The target is a putative quinol monooxygenase.

Target sequence: MEPLVLLIKFTANAGNKKEFKRLLMELFEAISKEPTFVNAILHEGVQQPDEILVYETWNETLENFLKVQMVKPYRALYEKALTALNVTRELSVYTPFASWVAEVPNRKLL

Starting minibinder sequence: EPRYTLRVRFEGLNPPQRRLVPIVIEIFRELNGSDGDDDEAREALETVIRFVVDSFGIPDDVFEIE

Folding the sequences together gives this model.
Amino acid sequence: MEPLVLLIKFTANAGNKKEFKRLLMELFEAISKEPTFVNAILHEGVQQPDEILVYETWNETLENFLKVQMVKPYRALYEKALTALNVTRELSVYTPFASWVAEVPNRKLL
Amino acid sequence: EPRYTLRVRFEGLNPPQRRLVPIVIEIFRELNGSDGDDDEAREALETVIRFVVDSFGIPDDVFEIE
């Protein structure tokens, strides 16, 4: 099965961005334990102060992601909090076709 | 025995959006077929719908839970 890659661009105003980042970190702490989770990298916009970009990889299809992952109770709590913060999002779906990983002993990317 | 219903409107959807409709319907049926709490099932479906609507630009009136 080819991995599922989601790019999610969130827009959160300056008043809510700090709380939104905390919420995202709590969410990914929970989902990082899921059997099909591969990795995630959370990014701040360098020149786009209201943007946060999530790059996440799952070993499952989009259909099964919706059926299995999006129905989990902690996601309902996240969605309610997201709505309360007035955060919007845009999704892009990708499948990897090549990758390079640098091998640096005893060093990990964040 | 469902305790809530899902109404779907297909008008105006582009092909990628339309392909998501059967997936949401299947999730609805699976949640209503489970022995779980009806409120939790409804919340799970609402979570899926909000994600799909917000992420794929689906109009707000396409999925309605009654």

All structures and binding effects here are computational predictions, with no experimental measurements behind them.

## Mutant 1: P2L and G33A

Our calculations indicate that the binder edits P2L and G33A are roughly neutral toward complex formation. Neither position 2, in a loop, nor position 33, in helix 1, keeps in contact with the target before or after. The starting design remains the parent sequence, on which new mutants are built.

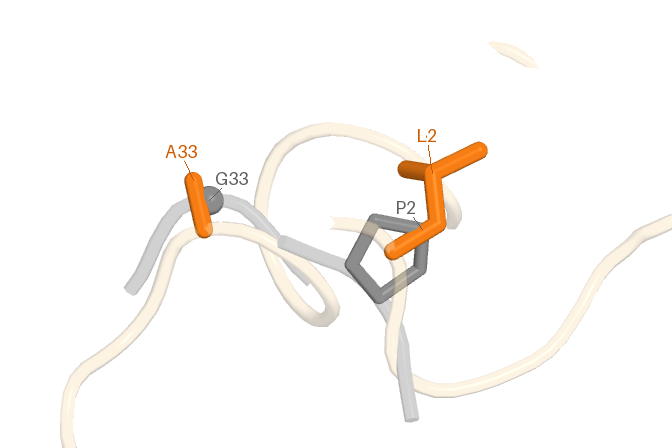
P2L and G33A, with old side chains in gray and new ones in orange; target residues, blue in close-ups, are too distant to appear. Dashes in these pictures mark polar contacts in a single prediction; the text goes by what most predictions agree on, which may be fewer bonds.

## Mutant 2: D54K and S55F

Given D54K and S55F in helix 2, the binder is predicted to bind worse. Lysine replaces a salt bridge to target R89 with a like charge. Phenylalanine lies against target R89, E90 and L91, but the backbone hydrogen bond to L91 is gone. Either edit could be responsible.

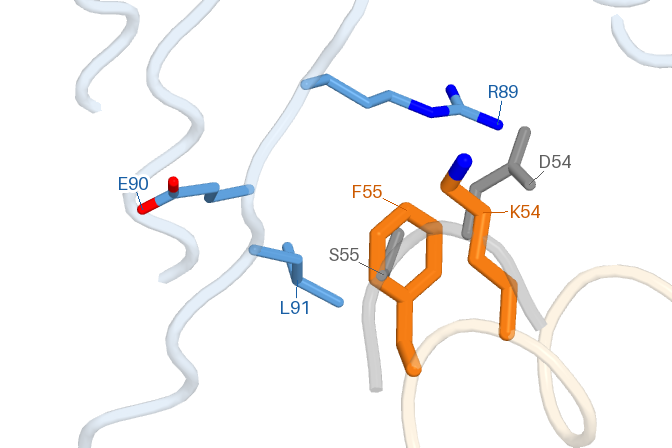
D54K and S55F beside target R89, E90 and L91.

## Mutant 3: T47Y and R50T

The T47Y/R50T mutant's predicted grip is looser than before. In helix 2, T47 rests against target R75, A76 and E79, and the bulkier tyrosine loses R75, perhaps because it fits less snugly. R50T also gives up faint contacts with target E79 and T83.

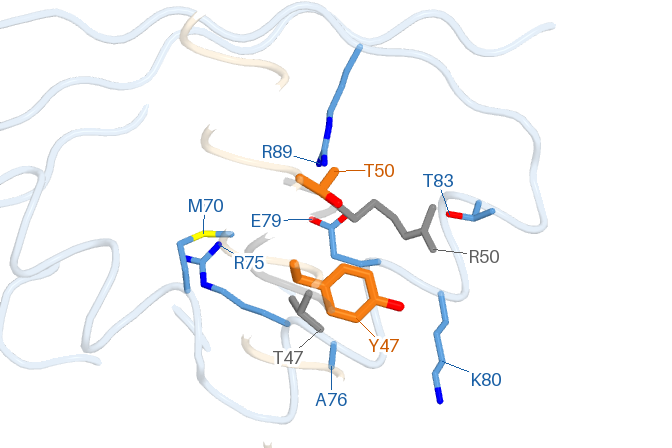
T47Y and R50T with target residues including R75, A76, E79 and R89.

## Mutant 4: I27V and D54G

Our calculations indicate that I27V with D54G disfavors complex formation. Glycine removes the salt bridge to target R89. In helix 1, valine keeps target L66 and K67 and adds E63, but the pose shifts: target K67 trades binder E26 for E30 as its salt-bridge partner, and binder V48 loses target M70.

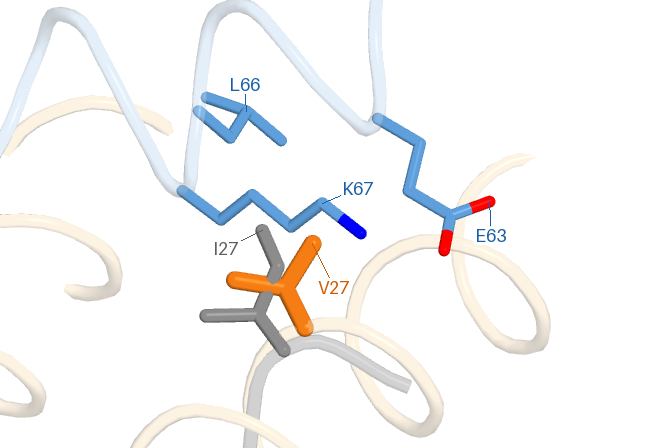
I27V near target E63, L66 and K67, with the old binder laid onto the new pose.

## Mutant 5: R29D and D54G

With R29D and D54G, the binder is expected to bind about as well as before. Position 29, in helix 1, has no lasting target contact, and glycine again loses the bridge to target R89. That bridge looks dispensable, which points to I27V in the previous mutant, although R29D could be masking a cost.

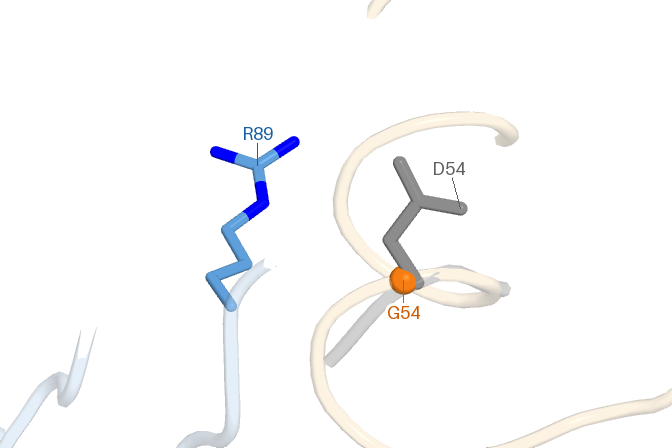
D54G beside target R89.

## Mutant 6: Y4F and D37P

The Y4F/D37P mutant's modelled grip is essentially no tighter or looser. Both loop positions stay off the interface, which may be why losing a hydroxyl and a charge matters so little.

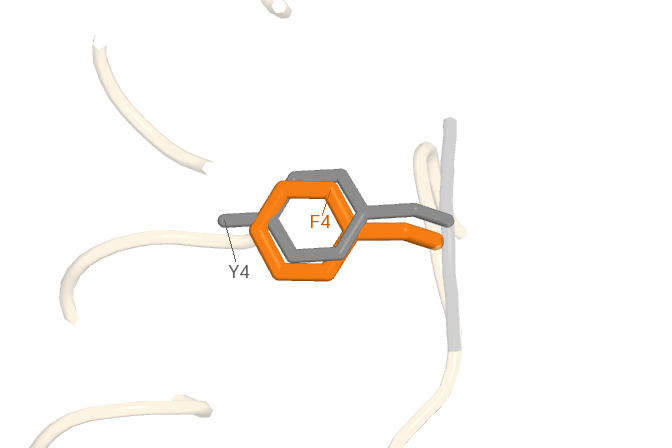
Y4F, with no target residue near enough to draw.

## Mutant 7: I27W and F56I

By our calculations, I27W with F56I strongly disfavors complex formation. In the parent sequence, I27 meets target L66 and K67, while the loop residue F56 covers target L62 and L91. The mutant cannot be placed reliably, so crowding by tryptophan and loss of the F56 ring are only possible explanations.

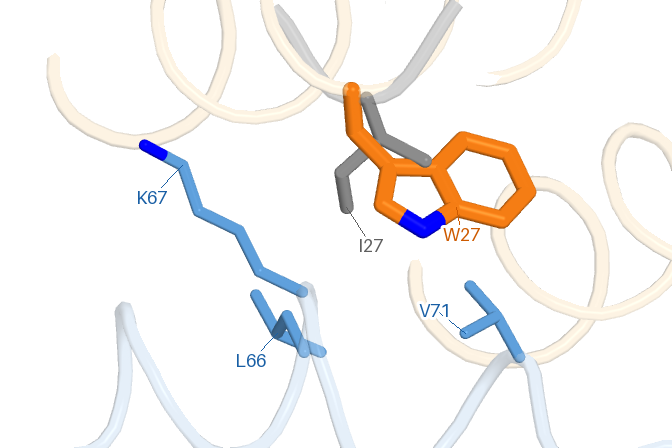
I27W with target L66, K67 and V71.

## Mutant 8: I27V and D54F

If the binder is given I27V and D54F, it is predicted to bind worse. Phenylalanine trades the salt bridge for contact with target L82, T88 and R89. As in mutant 4, target K67 switches to binder E30, and binder V48 loses target M70. The repeat suggests that shortening I27 causes the shift.

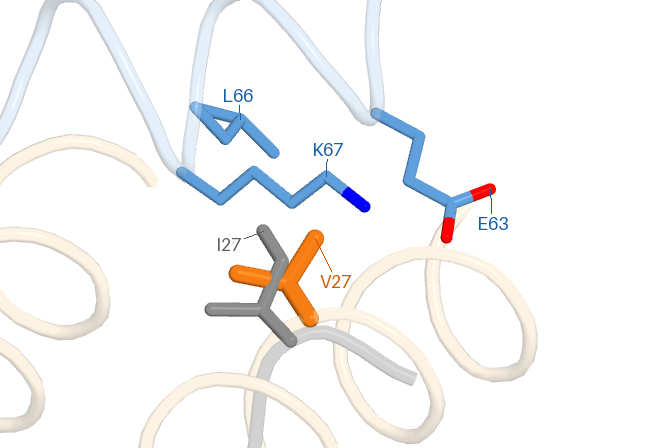
I27V by target E63, L66 and K67, with the old binder superimposed on the new pose.

## Mutant 9: I27E and E30Y

The I27E/E30Y mutant's computed grip is far looser. These helix 1 edits replace a side chain seated on target L66 and K67 and one that only grazes K67. No dependable pose emerges, but burying a charge against leucine is plausibly costly.

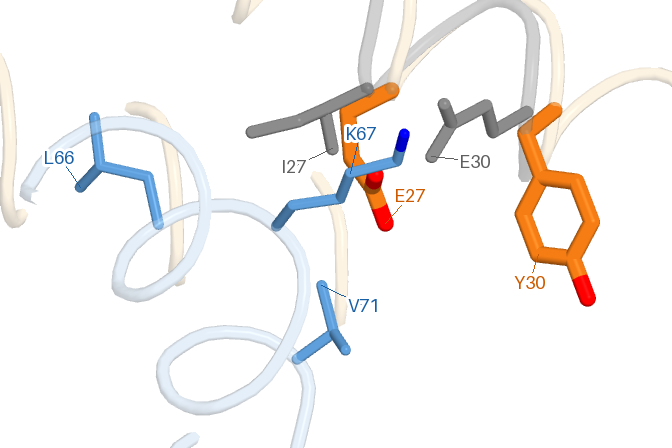
I27E and E30Y with target L66, K67 and V71.

## Mutant 10: F10Y and E30L

Our calculations indicate that F10Y with E30L disfavors the complex. Binder loop position 10 stays clear of the target, and position 30 merely brushes target K67 with either side chain. The contacts do not explain this loss.

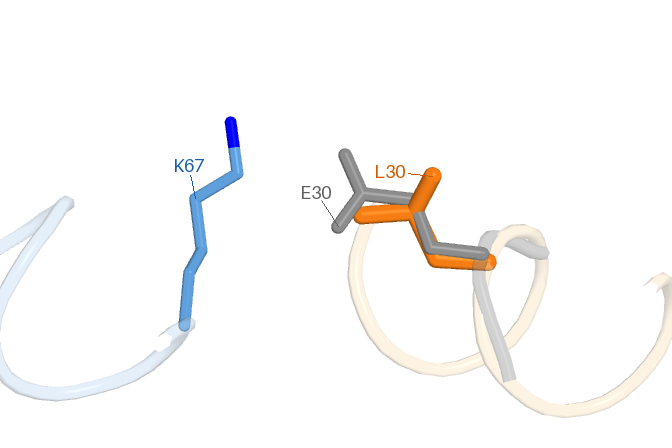
E30L beside target K67.

## Mutant 11: F51Y and S55R

Given F51Y and S55R, the binder is expected to bind far worse. F51, in helix 2, nestles among target F65, L66, M70, R89 and L91, and S55 adjoins that same L91. A hydroxyl may be unwelcome in this mostly oily patch, or arginine may repel target R89, but the new pose is too uncertain to tell.

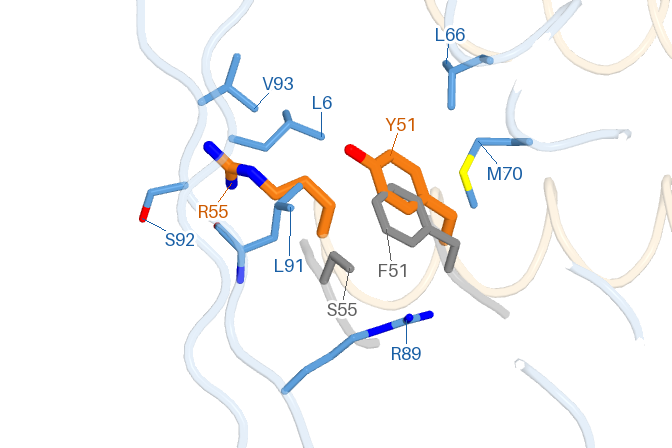
F51Y and S55R with target residues including L66, M70, R89 and L91.

## Mutant 12: N14T and S55G

The N14T/S55G mutant's predicted grip is tighter, and it becomes the parent sequence. Loop position 14 has no steady target contact either way. Glycine loses the backbone hydrogen bond to target L91 and now hardly reaches it, so added contact is not the explanation. Glycine might ease the turn out of helix 2, though neither edit is tested alone.

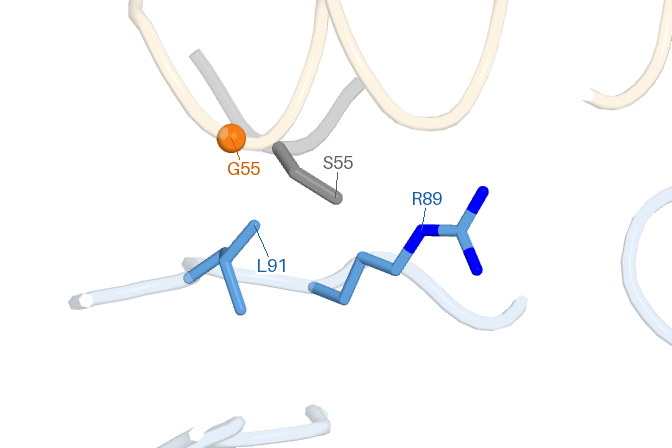
S55G near target R89 and L91.

## Mutant 13: P22V and R29E

Our calculations indicate that P22V with R29E favors complex formation, and both edits join the parent sequence. Neither helix 1 position engages the target, but binder I23 gains contact with target K67. Replacing proline may let the helix settle differently, and glutamate may suit K67 at long range; their shares cannot be separated.

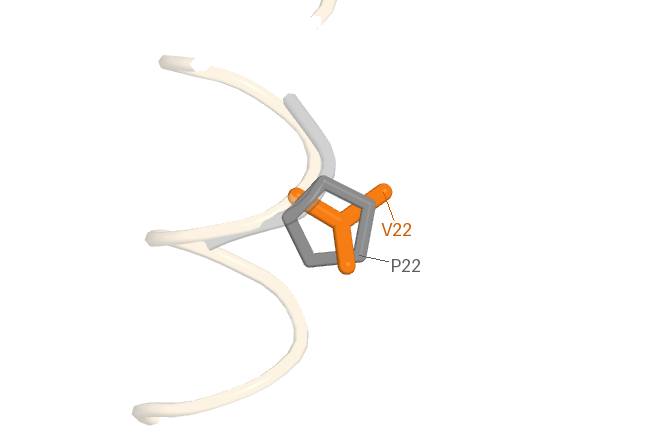
P22V, with no target residue close enough to show.

## Mutant 14: E40V and E43Q

With E40V and E43Q in helix 2, the binder is predicted to bind much as before. Valine drops a glancing contact with target P73. Glutamine still leans on target K80 without forming a salt bridge, suggesting that this charge pair adds little. Neither edit is kept.

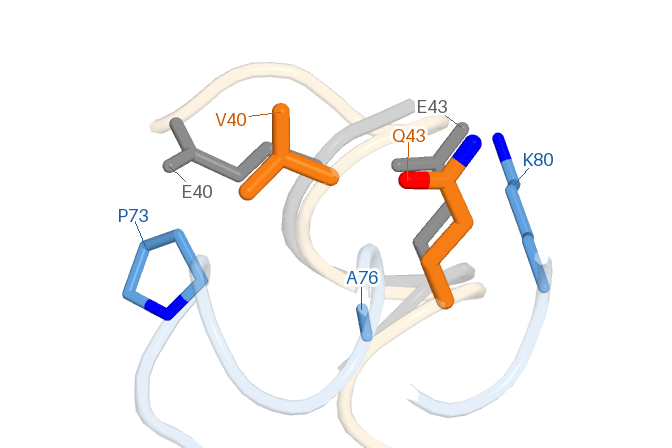
E40V and E43Q with target P73, A76 and K80.

## Mutant 15: F51E and D54E

The F51E/D54E mutant's modelled grip is far looser. E54 preserves the bridge to target R89. E51 loses the ring's contacts with target L6 and F65 and puts a charge against L66, M70 and L91, making it the likelier cause.

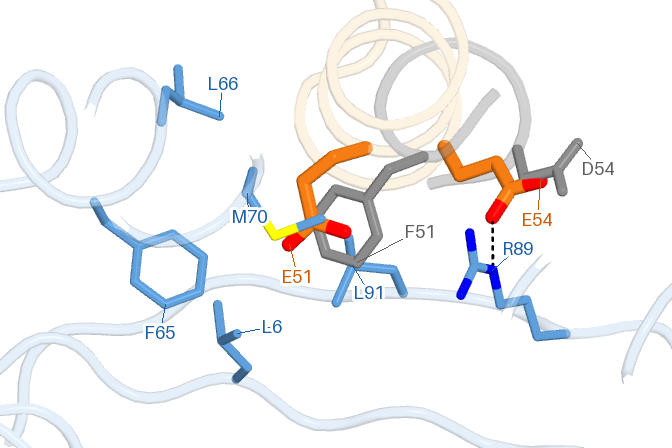
F51E and D54E among target L6, F65, L66, M70, R89 and L91.

## Mutant 16: E26T and V48I

By our calculations, E26T with V48I strongly disfavors the complex. Threonine loses helix 1's salt bridge to target K67, though binder E30 forms one instead. In helix 2, I48 still meets target M70, but binder I23 loses target L66 and K67. Either the missing E26 or the added bulk may displace helix 1.

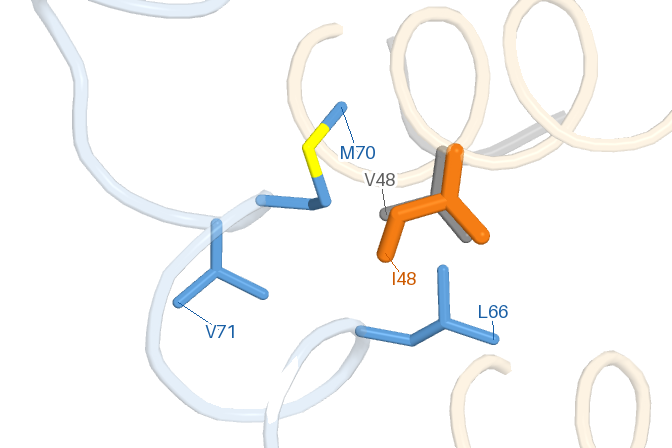
V48I beside target L66, M70 and V71.

## Mutant 17: I27Y and G55Y

If the binder is given I27Y and G55Y, it is expected to bind far worse. Large rings replace the isoleucine on target L66 and K67 and the glycine near target L91. Crowding is plausible, as with I27W, but there is no trustworthy pose to confirm it.

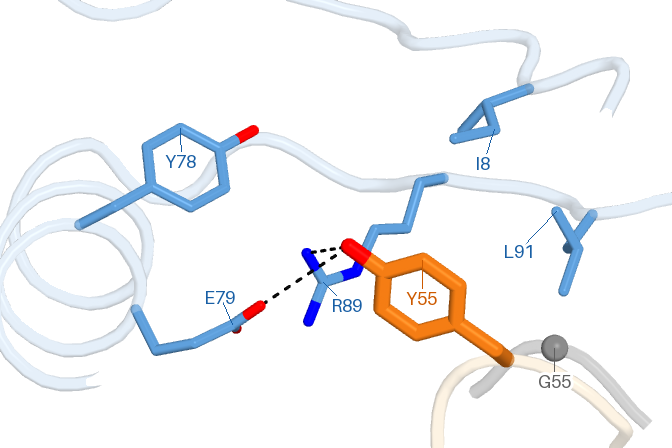
G55Y with target I8, Y78, E79, R89 and L91.

## What the target wants

The best design is mutant 13, which carries N14T, P22V, R29E and S55G. It is predicted to bind far better than the starting design, with a confidently modelled interface.

Final sequence: EPRYTLRVRFEGLTPPQRRLVVIVIEIFEELNGSDGDDDEAREALETVIRFVVDGFGIPDDVFEIE

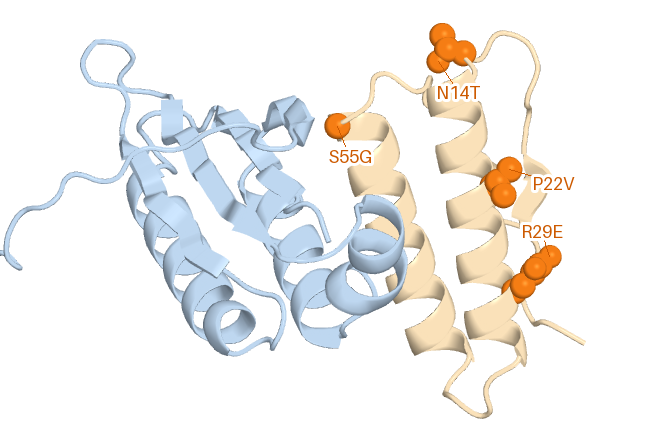
The final complex, with the target in pale blue, the binder in pale orange and side chains that differ from the start as orange spheres.

The predictions favor a hydrophobic center, with binder F51 against target L6, F65, L66, M70 and L91. Around it, binder V48 meets target M70, V52 meets target L66, and F56 covers target L62 and V93. Helix 1 lays I23 and I27 on target L66 and K67, and isoleucine looks best at 27, since every mutant with a smaller, aromatic or charged residue there fares worse.

At the rim, the predictions favor keeping binder E26 paired with target K67 and a compact T47 against target R75 and E79. The salt bridges from binder E43 to target K80 and from binder D54 to target R89 seem more negotiable. The predicted gains come with glycine at 55 and with edits outside the contact surface.

The changes to avoid appear to be charge or added polarity at binder position 51, any of the tested replacements at 27, and bulk at 55. Because all edits come in pairs, these single-position preferences remain inferences.